# Side-chain swaps in an antibody against a Treponema DeoR-type domain

The target is a Treponema protein containing a DeoR-type helix-turn-helix domain, and the sequence used may be only part of it. The site spans the N-terminal residues, a helical face and nearby loops. The binder is an antibody Fv, numbered sequentially along each chain. All structures and binding effects here are computed, not observed.

Target: MKKLNAQERVFEIIELLYAHQVSGLNNKELATLLKTTEANVCRDMAVFERYGYVARNSQYRWRLSPKFGGIAGHIMRAFQQAKLEIAREEAEYASAMQ

Starting design: VH: EVQLVESGGNLVQPGGSLRLSCEVSGFPVGKAAMSWVRQAPGQGLEWLSIIRPFDRTYYAESVKDRFTISRPDSKNTLYLQMNSLRAEDTGTYFCARIDLLLRYAMAVWGQGTTVTVSS VL: DIQMTQSPSSLSASVGDRVTITCQASQDIDDSLNWYQQKPGKAPKLLIYGATNLHTGVSSKFSGSGSGTHFTLTISSLQPEDIATYYCQQNYDYPWSFGGGTKVEIK

A model of the two together, with the target as the first chain:
């Protein structure tokens, strides 16, 4: 694979952590897999952590944060709420047809 | 043990459609990067497509907009939907599993399925 | 797009000969080059990944070298079971591409 810029590394890190979600990965393993320095990985992971998209597991290895599940859950609830509001609006019109 | 078995190869007329299947055993297909490669009779290998984690896809120019790689979550099966088929699409189609730890090399291959496009 | 040129397109050698196959990329691909063996009527098999790394279970008679634009695959002592077509493949950038292949035969 060609060398990745810092922005491209963000997406590749997400894929790598997804593929190793149970065991996690440390900075050295990420640097090897990304063909980059541990210093670059350290800076990358600091940003991920600051924004809450990664967390350490009990073995002090990186995983994708539960925040990904939280975002998905919020989106699904928003659609469910929209369905309920549409149904309420329809019921108002049905009631008015008396 | 990882195994890949292609199926769905057939005789089809130009302009027709065909869907190839690659059944995967020994590994969840949804977490892997997977590729299709074809070989015309007596010719070399031609890379066609890849699907990566989160369904990121890339295609060779020769098949872009005509072929679609996919893997529905429920079946542990890779598909190649081939539309607007041409005589030059005739060949043996292989699926391959890409190994991220082997620098994205195509580490495991199926035995292939044969597609013939002729009138 | 990255074009891969293999040479020779075919060769014939005696049992025990050292065989060298070359592959040239149309641009610098670092070490993002893989080698595959395809025996007649069979699927391809990975031999070498990342230009130089021998895949698990592959005979040490195979070795790869090169980086940038020029790569070689070497078979140290050709045997009848090595009759095959050999392909290089770049995975540096999409679309990926194979070389045209080198058909290896025994005299």
């Amino acid at each position: 694979m060609k060398k990745l810029n810092a922005q491209e590394r963000v997406f590749e890190i997400i894929e790598l952590l997804y593929a190793h979600q149970v065991s996690g990965l440390n900075n050295k393993e990420l640097a090897t897999l990304l063909k980059t320095t541990e210093a670059n990985v350290c800076r990358d992971m600091a940003v991920f952590e600051r924004y809450g998209y990664v967390a350490r597991n009990s073995q002090y290895r990186w995983r994708l944060s539960p925040k990904f599940g939280g975002i998905a859950g919020h989106i699904m609830r928003a659609f469910q709420q929209a369905k309920l509001e549409i149904a309420r609006e329809e019921a108002e019109y049905a009631s008015a047809m008396q | 043990e990882v195994q890949l078995v292609e199926s769905g190869g057939n005789l089809v007329q130009p302009g027709g459609s065909l869907r190839l299947s690659c059944e995967v055993s020994g590994f969840p297909v949804g977490k892997a990067a997977m590729s299709w490669v074809r070989q015309a009779p007596g010719q070399g290998l031609e890379w066609l497509s890849i699907i990566r984690p989160f369904d990121r896809t890339y295609y060779a120019e020769s098949v872009k907009d005509r072929f679609t790689i996919s893997r529905p979550d429920s079946k542990n099966t890779l598909y190649l939907q081939m539309n607007s088929l041409r005589a030059e699409d005739t060949g043996t189609y292989f699926c391959a599993r890409i190994d991220l730890l082997l620098r994205y090399a195509m580490a495991v291959w199926g035995q292939g399925t044969t597609v013939t496009v002729s009138s | 797009d990255i074009q891969m040129t293999q040479s020779p397109s075919s060769l014939s050698a005696s049992v025990g000969d050292r065989v060298t196959i070359t592959c040239q990329a149309s641009q610098d691909i670092d070490d993002s080059l893989n080698w595959y063996q395809q025996k007649p009527g069979k699927a391809p098999k990975l031999l070498i990944y990342g230009a130089t790394n021998l895949h698990t279970g592959v005979s040490s008679k195979f070795s790869g070298s090169g980086s940038g634009t020029h790569f070689t695959l070497t078979i140290s002592s050709l045997q009848p079971e090595d009759i095959a077509t050999y392909y290089c493949q770049q995975n540096y950038d999409y679309p990926w591409s194979f070389g045209g292949g080198t058909k290896v035969e025994i005299k």

At the start, the heavy chain lies along target E12 to Y18, while the light chain meets target M1, K2 and K35. Each variant is built on the working design, the best so far, and compared with it.

## Light-chain D30T, S32R and Y92I

Light-chain D30 forms a salt bridge with target K35, and S32 hydrogen-bonds to the target M1 backbone. Y92 rests on target M1 and K2, with a backbone hydrogen bond to K2.

The model says these swaps greatly weaken the interface. No reliable pose emerges. Removing an acid and adding arginine near a lysine may be costly, but no swap is isolated.

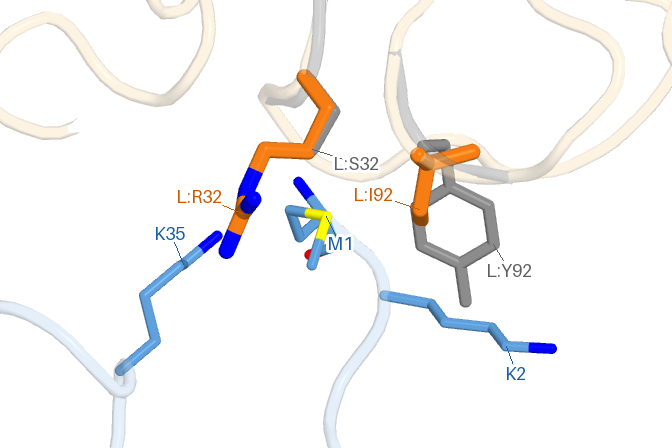
Light-chain S32R and Y92I overlaid on the earlier pose near target M1, K2 and K35, with old side chains gray, new ones orange and target residues blue. These views use one predicted model apiece and draw its polar contacts as dashes; a bond that most other predictions lack is treated as absent in the text.

## Heavy-chain P53A and Y104F, light-chain Y92K

Heavy-chain P53 touches target E15 and Y18, while Y104 touches target M1 and hydrogen-bonds to E12. Light-chain Y92 covers target M1 and K2.

This set seems very unfavorable to predicted binding, and its placement is uncertain. The lost Y104 hydroxyl or a new lysine beside target K2 could be responsible.

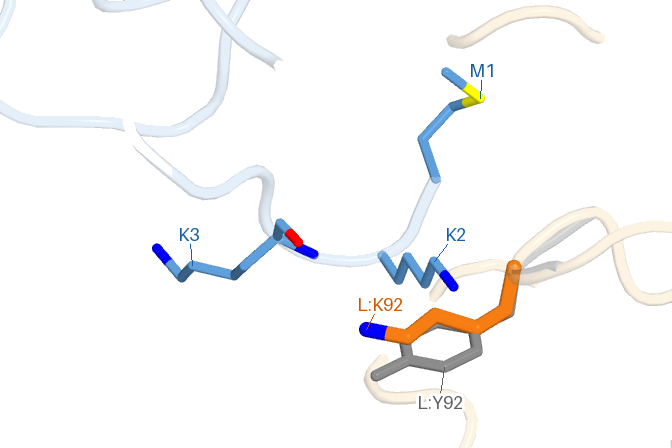
Light-chain Y92K overlaid on the earlier pose near target M1, K2 and K3.

## Light-chain Y92F

This swap removes only the hydroxyl from the ring against target M1 and K2.

Note on Y92F: predicted affinity stays about the same. Phenylalanine keeps the packing and backbone hydrogen bond, so the hydroxyl appears dispensable. The working design retains tyrosine.

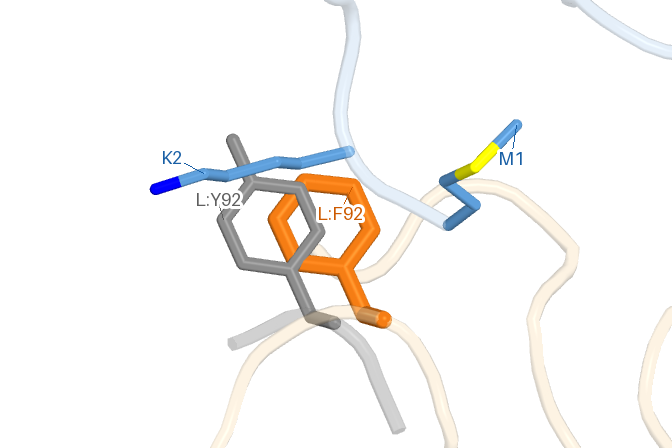
Light-chain Y92F beside target M1 and K2.

## Heavy-chain L101Q, light-chain Y92D and D93N

Heavy-chain L101 touches target L33. Light-chain Y92 lies against target M1 and K2, and D93 pairs with the charge of K2.

The model says the interface weakens, and it cannot place the variant with confidence. Nonpolar surface and the D93 charge go together, so either could matter.

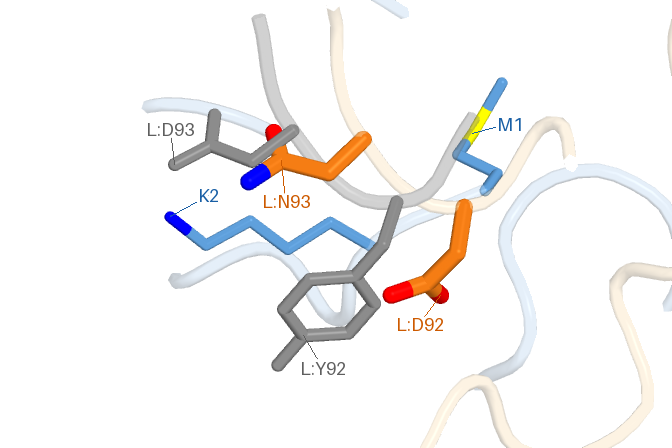
Light-chain Y92D and D93N near target M1 and K2.

## Light-chain D30E, D31K and Y92R

Light-chain D30 and D31 both form salt bridges with target K35, and Y92 sits on target M1 and K2.

In the working design, these swaps are predicted to be strongly unfavorable. There is no dependable pose, though repulsion between the added positive charges and the target's lysines is plausible.

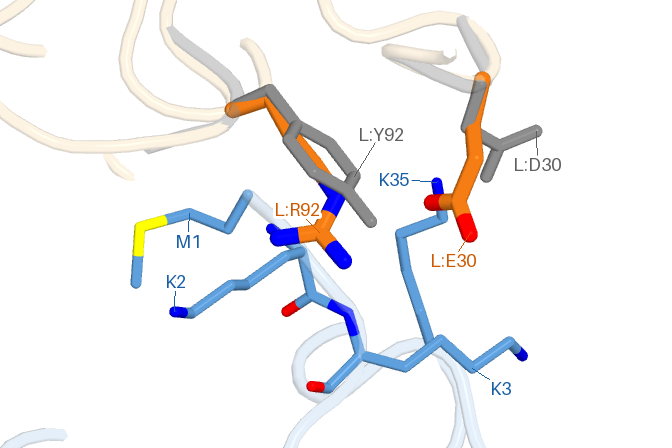
Light-chain Y92R and D30E overlaid on the earlier pose near target M1, K2, K3 and K35.

## Heavy-chain K31R, R52N and Y104W

Heavy-chain K31 leans on target Y18, R52 forms salt bridges with target E12 and E15, and Y104 reaches target M1 and E12.

Note on this trio: predicted affinity falls sharply. Without a trustworthy pose, the lost R52 charge and the bulk of tryptophan are only suspects.

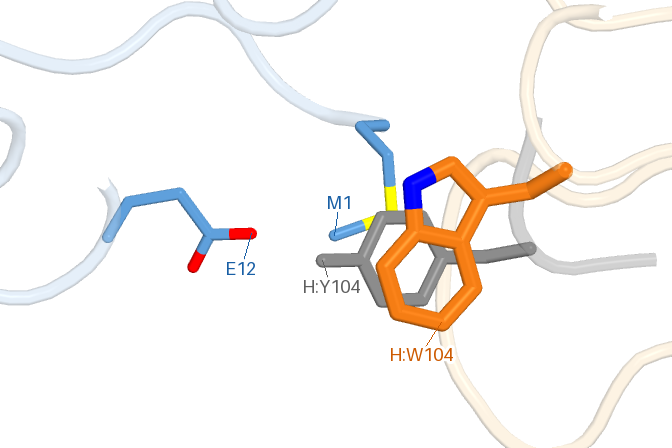
Heavy-chain Y104W near target M1 and E12.

## Heavy-chain F54L

The heavy-chain F54 ring rests against target I14, E15 and Y18.

The model says F54L strengthens the interface, and it enters the working design. Leucine keeps contact with I14 and Y18, while heavy-chain P53 now also reaches target A19. A smaller hydrophobic side chain may let the loop settle better against the helix.

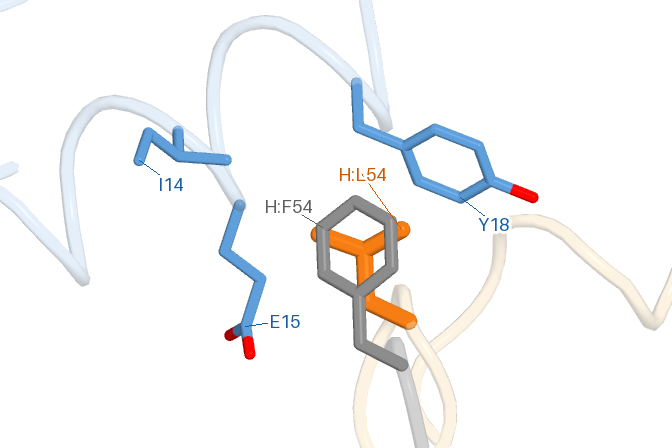
Heavy-chain F54L beside target I14, E15 and Y18.

## Heavy-chain P28T and K31L, light-chain Y92W

Heavy-chain P28 has no lasting target contact, and K31 touches target Y18. Light-chain Y92 covers target M1 and K2.

These swaps seem inconsequential for predicted binding and are not kept. T28 stays out of contact, L31 touches target Y18 and Q21, and W92 reproduces the tyrosine's contacts. Tryptophan apparently fits here.

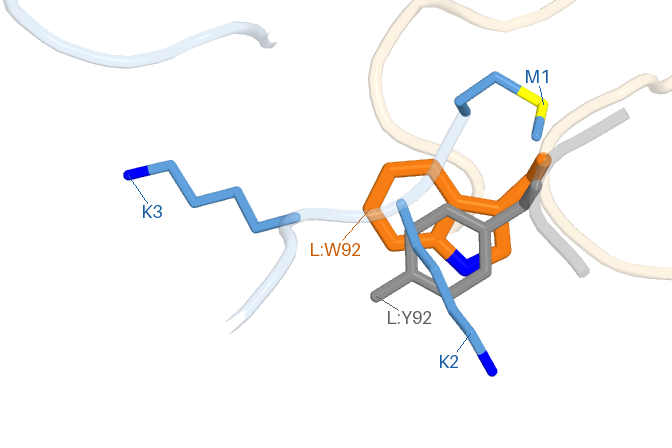
Light-chain Y92W beside target M1, K2 and K3.

## Heavy-chain P53A and L100Y, light-chain Y92W

Heavy-chain P53 contacts target E15, Y18 and A19, while L100 only grazes target L16, H20 and L33. Light-chain Y92 still lies on target M1 and K2.

Note on this combination: predicted affinity improves, and all three swaps carry forward. Y100 hydrogen-bonds to target E15 and nestles against E15, L16, A19 and H20. A53 donates a backbone hydrogen bond to E15, which proline cannot do. W92 extends to target K35, and heavy-chain L101 now meets target H20. Better filling of the helical face is a likely explanation, though the credit cannot be divided.

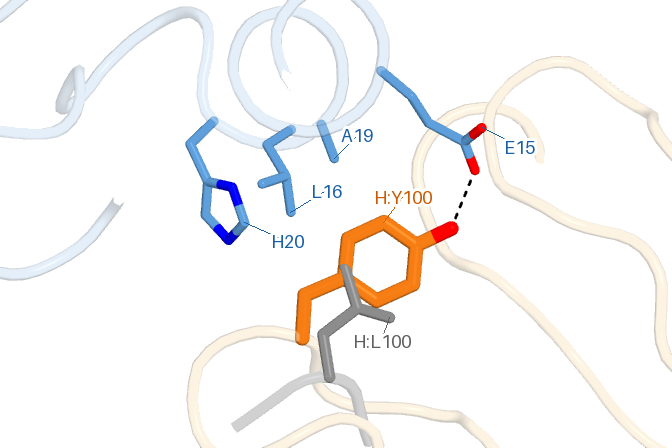
Heavy-chain L100Y against target E15, L16, A19 and H20.

## Heavy-chain Y100W and R103H, light-chain N91M

Heavy-chain Y100 bonds to target E15 and covers the adjacent helix, while R103 sits near the like charge of target K35. Light-chain N91 shares a backbone hydrogen bond with target M1.

The model says these swaps weaken the interface. W100 loses the hydrogen bond and merely brushes target E15 and L33, and heavy-chain L101 leaves target H20. H103 makes no stable contact, while M91 keeps the backbone bond. A poor tryptophan fit may outweigh any relief from repulsion.

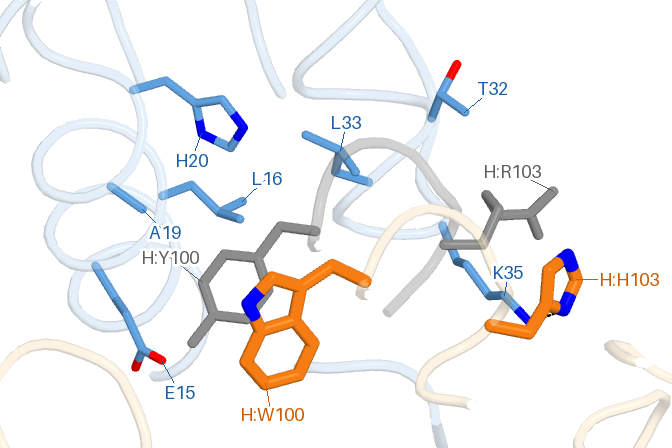
Heavy-chain Y100W and R103H with target E15, L16, A19, H20, T32, L33 and K35.

## Heavy-chain L101M and R103L, light-chain S32D

Heavy-chain L101 touches target H20, and R103 remains close to target K35. Light-chain S32 hydrogen-bonds to the target M1 backbone.

This set is predicted to favor binding and joins the working design. M101 reaches target H20, L25 and E29, and L103 lightly touches target T32 and L33. D32 keeps the M1 bond and adds a salt bridge to K35. Wider packing and better charge matching probably help, but neither is tested alone.

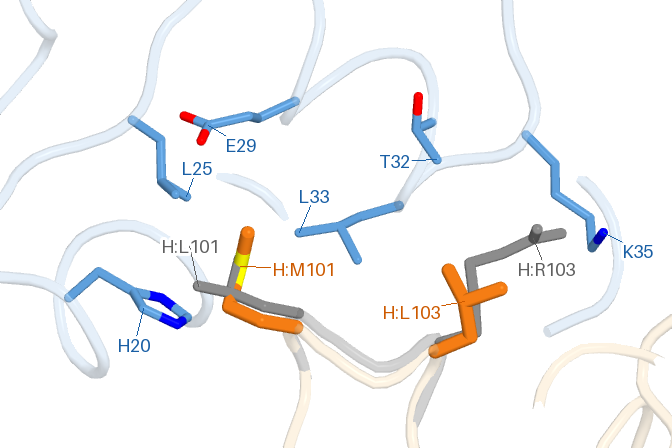
Heavy-chain L101M and R103L with target H20, L25, E29, T32, L33 and K35.

## Light-chain D32F

Light-chain D32 links the target M1 backbone and the K35 side chain.

Note on D32F: predicted affinity drops. Phenylalanine touches both residues but forms neither polar bond, and light-chain W92 loses contact with K35. This single swap suggests that packing cannot replace those bonds.

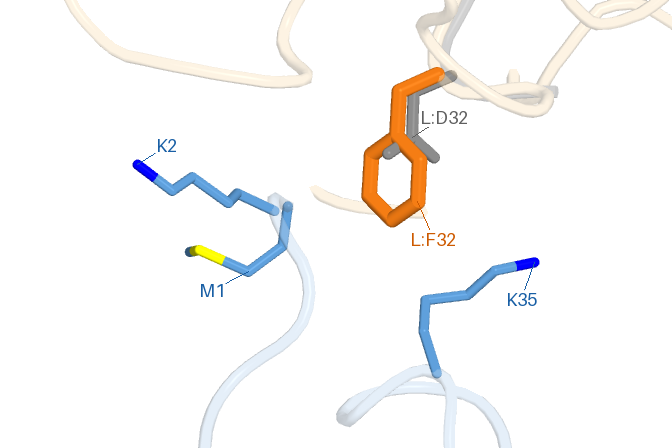
Light-chain D32F near target M1, K2 and K35.

## Heavy-chain R52S and L103F, light-chain D31G

Heavy-chain R52 pairs with target E12 and E15, and L103 skims target T32 and L33. Light-chain D31 pairs with target K35.

The model says the interface weakens. S52 offers only a hydrogen bond to E15, and G31 loses contact, although F103 sits more fully on T32 and L33. The lost salt bridges probably cost more than that packing returns.

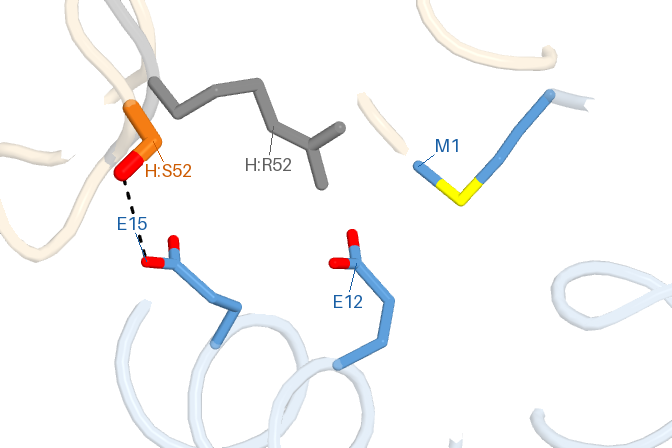
Heavy-chain R52S with target M1, E12 and E15.

## Heavy-chain P28T, D55G and I98V

None of these heavy-chain residues touches the target consistently.

The swaps seem neutral for predicted binding and are not adopted. The replacements also stay out of contact, which probably explains the result.

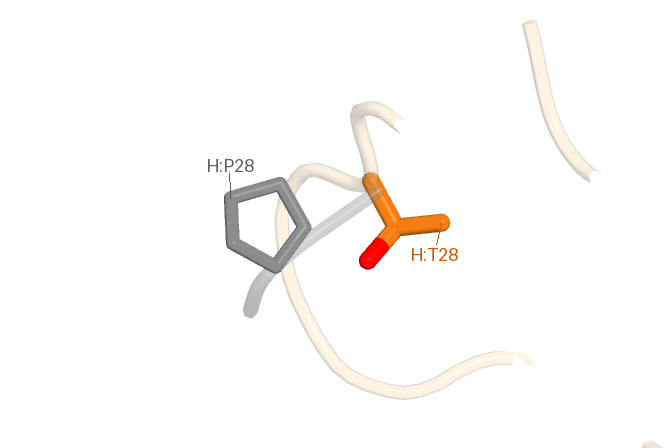
Heavy-chain P28T, with the old binder overlaid on the new pose and no target residue close enough to draw.

## Heavy-chain P28T, V29L and K31L

Heavy-chain P28 and V29 make no regular target contact, while K31 rests on target Y18.

Note on these swaps: predicted affinity is essentially unchanged, so the working design stands. L31 again touches target Y18 and Q21 without evident benefit, and T28 and L29 remain uninvolved.

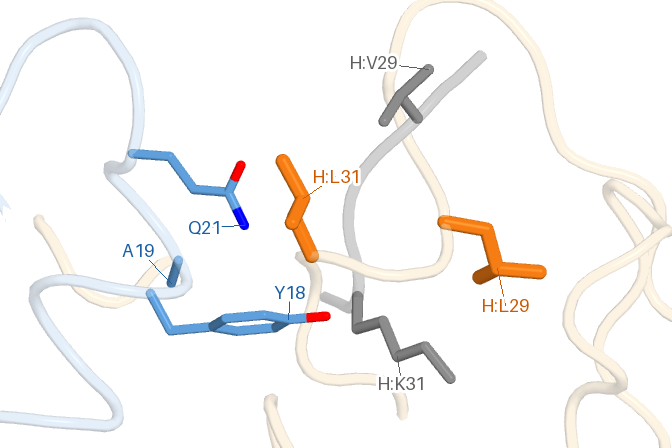
Heavy-chain K31L and V29L with target Y18, A19 and Q21.

## The resulting design and the target's preferences

The best design carries heavy-chain P53A, F54L, L100Y, L101M and R103L, with light-chain S32D and Y92W. It is predicted to bind far better than the start, with moderate confidence in the modelled interface.

Final design: VH: EVQLVESGGNLVQPGGSLRLSCEVSGFPVGKAAMSWVRQAPGQGLEWLSIIRALDRTYYAESVKDRFTISRPDSKNTLYLQMNSLRAEDTGTYFCARIDYMLLYAMAVWGQGTTVTVSS VL: DIQMTQSPSSLSASVGDRVTITCQASQDIDDDLNWYQQKPGKAPKLLIYGATNLHTGVSSKFSGSGSGTHFTLTISSLQPEDIATYYCQQNWDYPWSFGGGTKVEIK

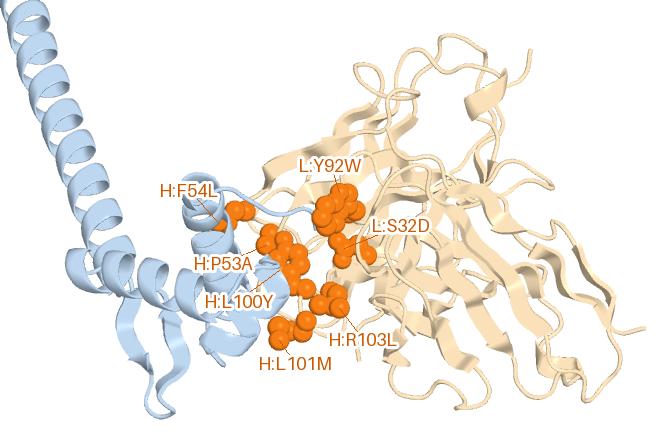
The final complex, with the target pale blue, the binder pale orange and side chains that differ from the start as orange spheres.

The predictions favor matching the target's charged patches. Heavy-chain R52 and R56 face target E12 and E15, while light-chain aspartates at 30, 31 and 32 surround target K35 and D93 meets target K2.

Along the helix, they favor leucine over phenylalanine at heavy-chain 54. As parts of combined swaps, they also favor alanine at 53 and tyrosine at 100, both bonding to target E15, with methionine at 101 and an uncharged residue at 103. Target M1 lies against heavy-chain Y104 and an aromatic ring at light-chain 92, with backbone bonds from light-chain 91 and 92 holding M1 and K2.

The predictions argue against phenylalanine at light-chain 32. Less directly, they discourage positive charges near the target's lysines, removal of salt bridges and tryptophan at heavy-chain 100. The swaps tried at heavy-chain 28, 29, 31, 55 and 98 offer no predicted gain.